# Swapping side chains on a minibinder for an isochorismatase-like protein

The starting design is a helical minibinder of 87 residues, with no well-defined position on its target, an isochorismatase-like domain-containing protein from a Clostridiales bacterium. All structures and binding outcomes here are computed, not measured.

Target sequence: MNRLLLVIDVQNDFINEHTKNILTKIKELVDSNKYDLTAFTRFINDENSIWYKKLNYKGCMTKEGQAIAINTKNNKVFDKNIYTAVNDELKKYIQKNNISKIYLCGFDTDACVQKTAIDLFEQNYDVYVLKDYCMSHLGKETHDFHINNLARLIGKDRII

Starting binder: SYRDLSDEELLERYNAEFAPDGRFRPSLADLSDPERLRALAAEAQEAGDVINHAFFYLAARRGPGAREIAIDHLEEAEEQDRRLRER

Backbone model:
Amino acid sequence: MNRLLLVIDVQNDFINEHTKNILTKIKELVDSNKYDLTAFTRFINDENSIWYKKLNYKGCMTKEGQAIAINTKNNKVFDKNIYTAVNDELKKYIQKNNISKIYLCGFDTDACVQKTAIDLFEQNYDVYVLKDYCMSHLGKETHDFHINNLARLIGKDRII
Amino acid sequence: SYRDLSDEELLERYNAEFAPDGRFRPSLADLSDPERLRALAAEAQEAGDVINHAFFYLAARRGPGAREIAIDHLEEAEEQDRRLRER
């Protein structure tokens, strides 16, 4: 039974004054190899996306902006163009690798991390959120609020 | 306070903290050149230097805001050192 570290959307265009402050911690966590498997997600945006069309959001549209800010080495990278990382590809990866526990870190606490945590919870996966390895581009106050909300939604014992 | 430093003084203090070996040391002119800053960000990323990677990448996007990013990095480094000493 394997433990997965899933590093959510730690990408150049998601770095700002707030998120930059935990990059070193996330890099150290990835490099520690304390989990059985590590995988990354990468948000890919283009002019056909609902983020572009509805929000006029232009981040992650270039190769430079999309690039994961930490060396992924040979670890699996899942591309996505929506908030959640949960799809058939991830579920097949979980099954194939006998993953029993999933630990989330990355950006944003209140967006892609939150949506992924809730989706995994609702689909009966054993999910945990590493609160000190997540951050919101809106800052610490938003992060703390949404961590508390996640504790309510998925259980405080799953916020570690 | 870092906010009292000139741009040159702030940059020298930043480089002493985060580029002590002479790598990734921008000039003041570099800080106004987004293409140069993106090149420095790519070099820092390749080297695994996440602090300088983030600084150069944000400086390229923010322009006039680069000074505040440097101050924030220096202040965070001081806070981290303080926490470690108090354990």

Each candidate makes its swaps in the best design so far and is compared with it.

## Y57M/L58G

Tyr57 and Leu58, in the binder's fourth helix, have no contacts that can be assigned. The way I see it, Y57M/L58G is a predicted loss for binding. The pose remains uncertain, so contacts offer no explanation.

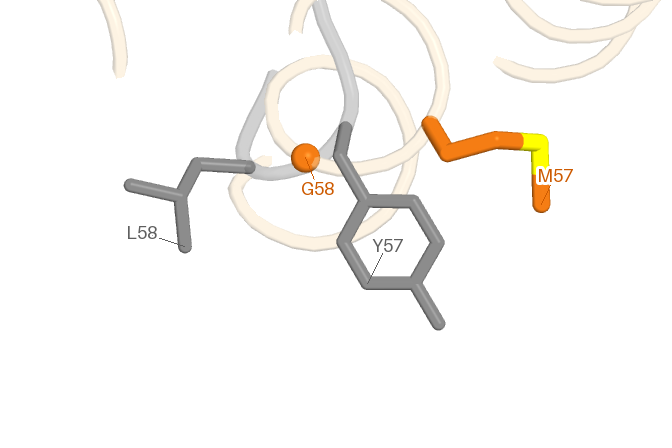
Y57M/L58G, with the old binder laid onto the new pose and no target residue near enough to draw; close-ups show old side chains gray, new ones orange and target residues blue. These views use one predicted model apiece and draw its polar contacts as dashes; the text follows the consensus of the predictions, so the two can differ.

## R62Q/D72M

Binder residues Arg62 (fourth helix) and Asp72 (fifth) likewise have no known partners. The variant's predicted affinity probably sinks below that of the start. Again, no reliable pose shows why.

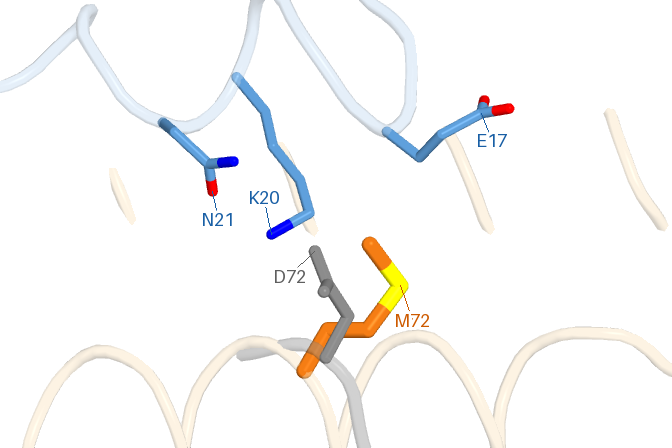
D72M with target Glu17, Lys20 and Asn21.

## L58M/D72S

Leu58 and Asp72 begin without defined contacts. Under L58M/D72S, interaction with the target is predicted to be favoured, and both swaps are kept. A pose emerges: Met58 lies against the target's Ile15, Asn16 and Lys20, while Ser72 hydrogen-bonds to that lysine. Flexible methionine may mould to this partly greasy patch, though neither swap is tested alone.

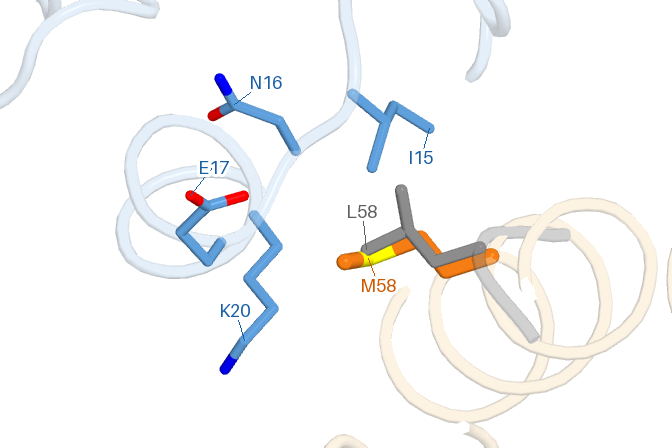
L58M with target Ile15, Asn16, Glu17 and Lys20.

## Y57K

Tyr57 rests on the target's Asn12 and Glu64 and hydrogen-bonds to Asp13. I read Y57K as a large loss in predicted binding. The binder no longer docks convincingly. Despite the acids nearby, a positive charge apparently cannot replace a broad ring tipped with a hydroxyl.

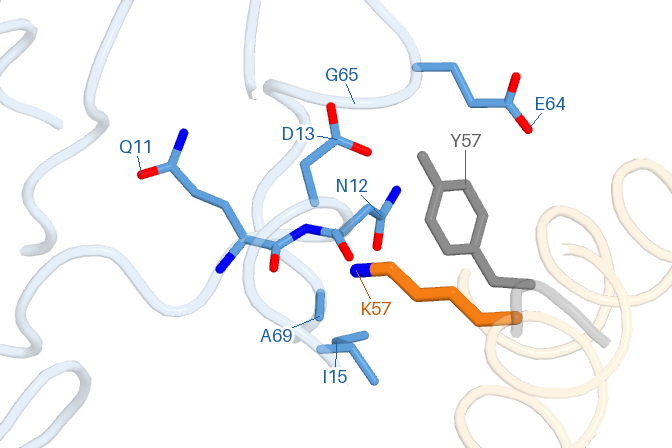
Y57K laid onto the earlier pose, with target Asn12, Asp13 and Glu64.

## I51E/H73F/R83E

Ile51, in the fourth helix, only grazes the target's Thr24. In the fifth, His73 packs against and hydrogen-bonds to target Lys20, while Arg83 has no lasting partner. Predicted affinity probably rises, and all three swaps carry forward.

Glu51 hydrogen-bonds to Thr24, Phe73 keeps the packing on Lys20, and Glu83 stays unengaged. The binder's Ala54 also settles on target Ile15, and its Glu76 bonds to Asn21. Glutamate suits a threonine hydroxyl and phenylalanine suits lysine's hydrocarbon stem, but the credit cannot be divided.

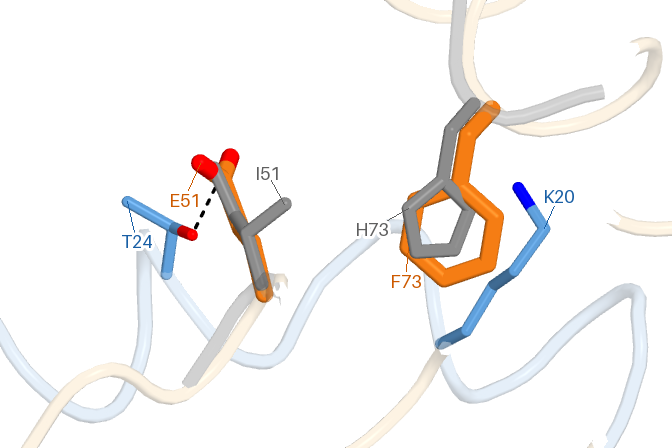
H73F and I51E with target Lys20 and Thr24.

## G48H/E76R

Gly48, in a binder loop, brushes the target's Lys27, and Glu76 packs and hydrogen-bonds with Asn21. The model disfavours interaction under this pair. His48 bonds and packs with target Asn71, Arg76 packs on Asn21 and bonds to its backbone, and binder Arg61 gains a salt bridge to target Asp13. These contacts do not explain the decline, though arginine near the target's Lys20 may be electrostatically awkward.

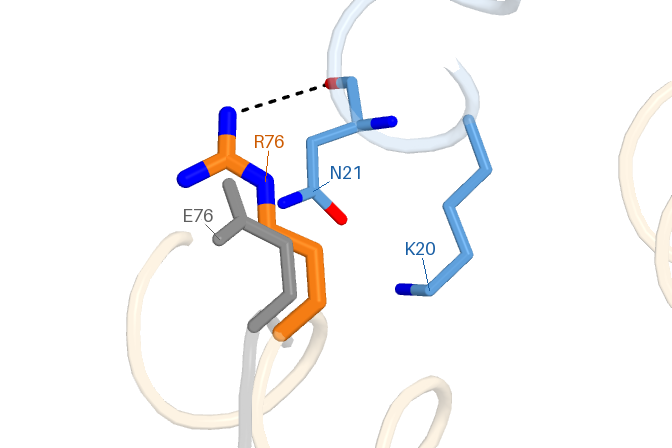
E76R with target Lys20 and Asn21.

## E76S

Glu76 again starts against the target's Asn21. As I see it, E76S is a non-event for predicted binding, and glutamate stays. Ser76 hydrogen-bonds to both Lys20 and Asn21, and the bridge from binder Arg61 to target Asp13 appears again. A small polar residue seems sufficient here.

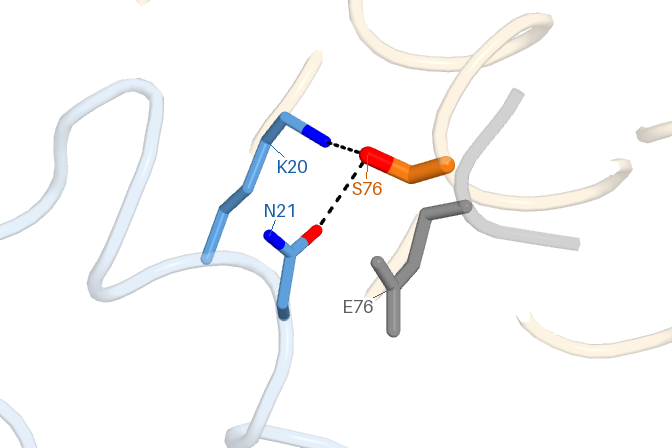
E76S with target Lys20 and Asn21.

## Y57V/E76R

Tyr57 spans the target's Asn12, Asp13 and Glu64, while Glu76 holds Asn21. Predicted affinity probably falls below the best design so far. Val57 reaches only Asn12, Arg76 packs without a hydrogen bond, and the binder's Val50 and Glu51 lose their hold on target Thr24. Valine is plausibly too short, but either swap could be responsible.

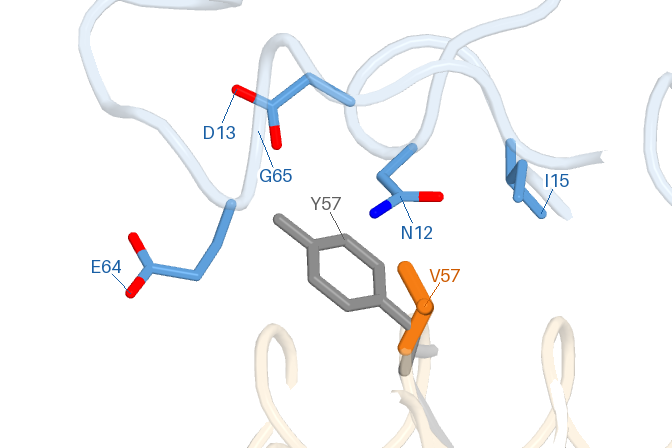
Y57V with target Asn12, Asp13 and Glu64.

## A54F/R61K/E76R

Ala54 sits on the target's Ile15, Arg61 hydrogen-bonds to the backbone of Asn12 and Ile15, and Glu76 meets Asn21. Interaction is predicted to be strongly disfavoured. No dependable pose remains. Phenylalanine may overfill the alanine's space, and lysine lacks arginine's branched array of hydrogen-bond donors, but the effects are entangled.

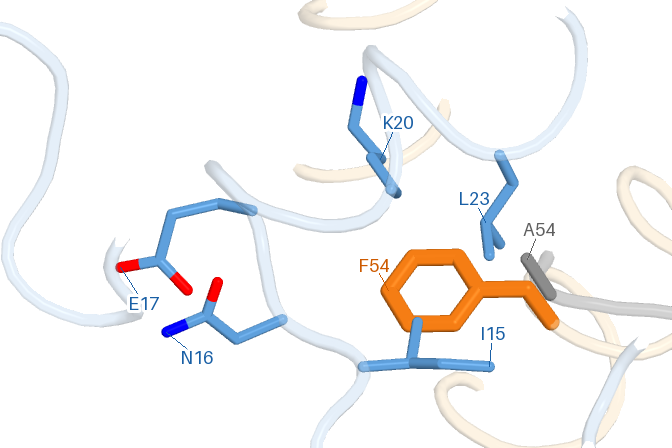
A54F laid onto the earlier pose, with target Ile15, Lys20 and Leu23.

## Q45E/E51H

Gln45, in the binder's third helix, hydrogen-bonds to the backbone of target Ile68, and Glu51 to Thr24. To my eye, this pair is a major loss for modelled binding. Both replacements merely skim their partners. If the Ile68 bond involves its carbonyl, glutamate would have no hydrogen to offer, and histidine may fit Thr24 less well.

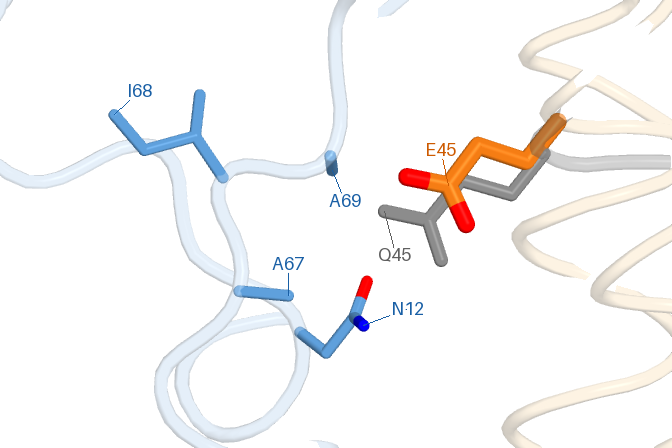
Q45E with target Ala67, Ile68 and Ala69.

## F73N

Phe73 lies against the target's Lys20. The F73N variant's predicted affinity probably drops far below the best design so far. Asn73 hydrogen-bonds to the lysine, and binder Glu76 abandons Asn21 for a salt bridge with Lys20. This lone swap suggests that covering the lysine's stem matters more than adding polar partners at its tip.

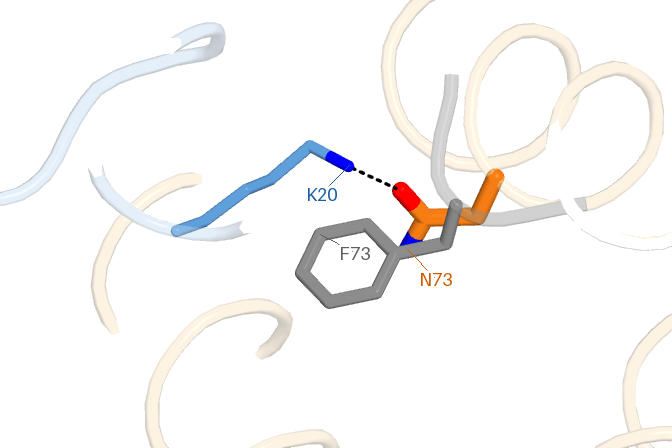
F73N with target Lys20.

## Q45N/A54L

Gln45 bonds to the target's Ile68 backbone, and Ala54 touches Ile15. In the model, this pair heavily disfavours interaction. The docking becomes uncertain. Asparagine may fall short of the backbone, leucine may crowd Ile15, or both.

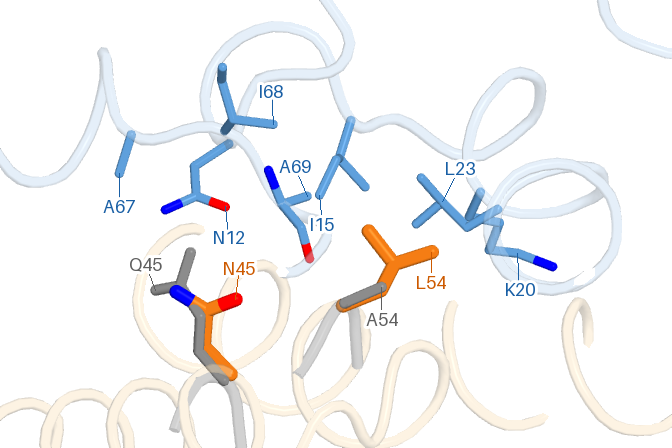
A54L and Q45N laid onto the earlier pose, with target Ile15 and Ile68.

## Q45L/A54W

The same binder residues, Gln45 and Ala54, start against target Ile68 and Ile15. I take Q45L/A54W as a severe loss for predicted binding. There is no trustworthy pose. Leucine's side chain cannot hydrogen-bond, and tryptophan probably needs far more room than this spot offers.

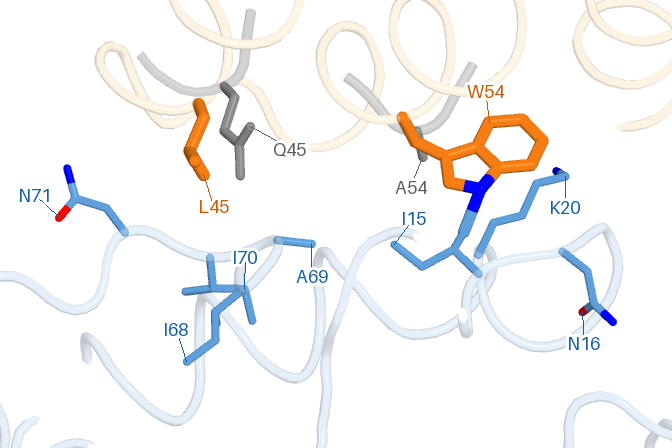
Q45L and A54W with target Ile15, Lys20 and Ile68.

## Q45H/G48M/F73L

Gln45 holds the target's Ile68 backbone, Gly48 is just within reach of Lys27, and Phe73 covers Lys20. Computed affinity probably sinks a long way. The binder's placement is unresolved, so contacts cannot single out a culprit.

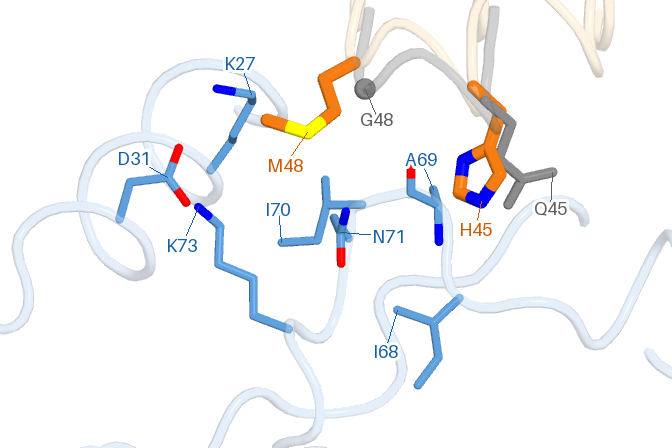
Q45H and G48M with target Lys27, Ile68 and Asn71.

## H53F/M58Q

His53, in the fourth helix, hydrogen-bonds to target Asn12, while Met58 contacts Ile15, Asn16 and Lys20. Interaction is expected to be sharply disfavoured. Phe53 only packs on Asn12, and Gln58 retains just Asn16.

The binder's Glu51 and Ala54 now touch Lys20 and its Arg61 pairs with Asp13, but its Gln45 loses Ile68 and its Val50 loses Thr24 and Lys27. Removing a hydrogen bond and a nonpolar contact together seems to shift the whole interface.

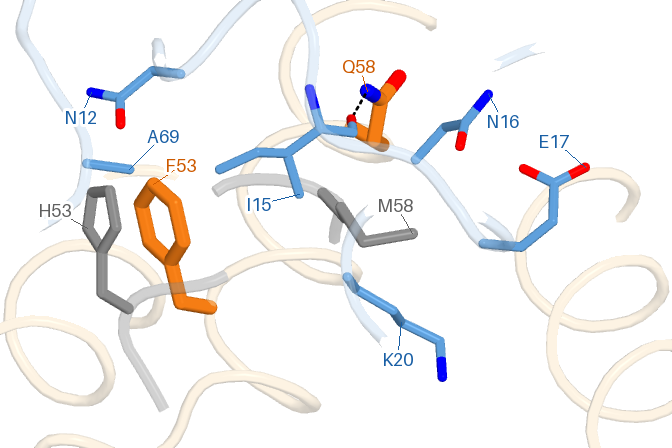
M58Q and H53F with target Asn12, Ile15, Asn16 and Lys20.

## Q45R/R62S

Gln45 bonds to the target's Ile68 backbone, and Arg62 has only a glancing contact with Glu17. The way I see it, Q45R/R62S is a predicted gain for binding, and both swaps stay. Arg45 preserves the backbone bond, while Ser62 has no regular partner. A long hydrogen-bond donor may suit position 45, but the contacts change too little to explain the gain.

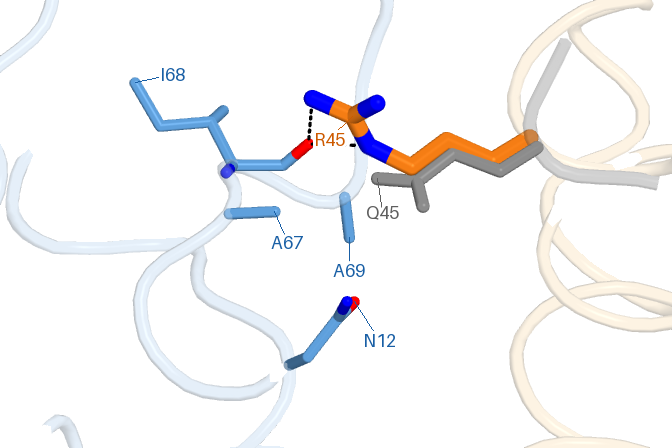
Q45R with target Asn12, Ala67, Ile68 and Ala69.

## H53K/E76D

His53 bonds to target Asn12 and rests on Ala69, while Glu76 now simply packs on Asn21. Predicted affinity probably falls well below the best design so far. Lys53 keeps both contacts, and Asp76 bonds to Asn21 and forms a salt bridge with Lys20. However, the binder's Glu51 loses its bond to Thr24, Ala54 its packing on Ile15, and Ser72 its bond to Lys20. Those losses may outweigh the new charge pair.

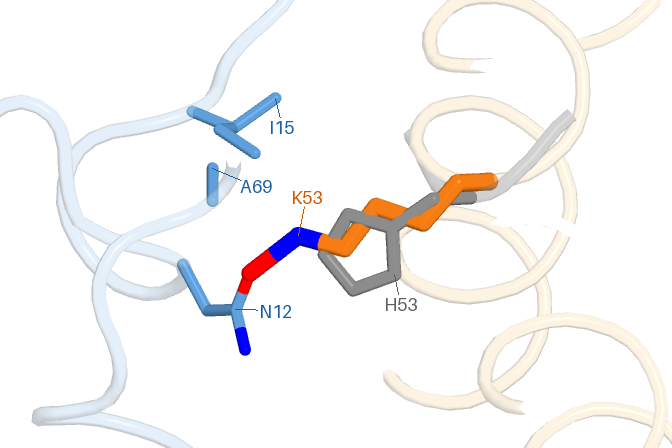
H53K with target Asn12, Ile15 and Ala69.

## P26V

Pro26 sits in a binder loop with no persistent target contact. Under P26V, interaction is predicted to be favoured, and the swap is kept. Val26 has no lasting contact either, so any benefit is presumably indirect, perhaps through the loop's shape.

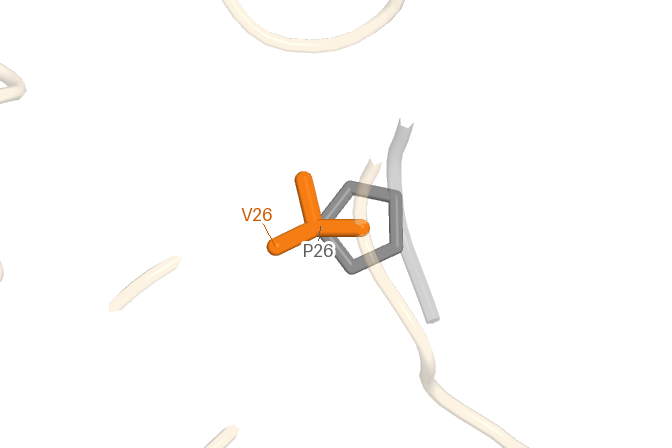
P26V, with no target residue near enough to draw.

## What the target asks of a binder

The best design overall carries P26V/Q45R/I51E/L58M/R62S/D72S/H73F/R83E. It has a confidently modelled interface and far better predicted binding than the start.

Final binder: SYRDLSDEELLERYNAEFAPDGRFRVSLADLSDPERLRALAAEAREAGDVENHAFFYMAARSGPGAREIAISFLEEAEEQDRELRER

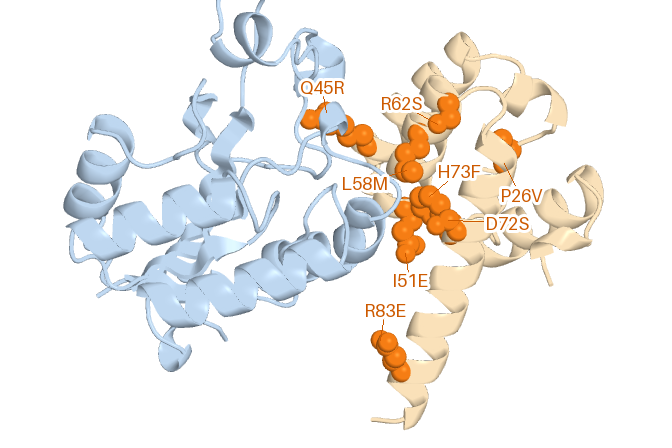
The final complex, with the target pale blue, the binder pale orange and side chains that differ from the start as orange spheres.

The predictions favor a closely fitted fourth helix in the binder. It uses Tyr57 across the target's Asn12, Asp13 and Glu64, a small Ala54 on Ile15, and a flexible, nonpolar Met58 over Ile15, Asn16 and Lys20. Binder Val50 covers target Leu23, Thr24 and Lys27. Hydrogen bonds run from binder Glu51 to Thr24, His53 to Asn12, and Arg61 to the Ile15 backbone.

On the flanks, the binder's Arg45 bonds to the target's Ile68 backbone and its Arg38 forms a salt bridge with Glu64. The target's Lys20 is met by the ring of Phe73 and the hydroxyl of Ser72. Binder position 76, beside Asn21, accepts glutamate or serine.

The clearest swaps to avoid are Y57K and F73N, each very costly alone in the model. Bulky residues at 54, arginine at 76, and glutamate, asparagine, leucine or histidine at 45 also accompany predicted losses, though always alongside other swaps. Extra salt bridges to the target's Asp13 or Lys20 never come with a predicted gain, so preserving the existing packing looks the better priority.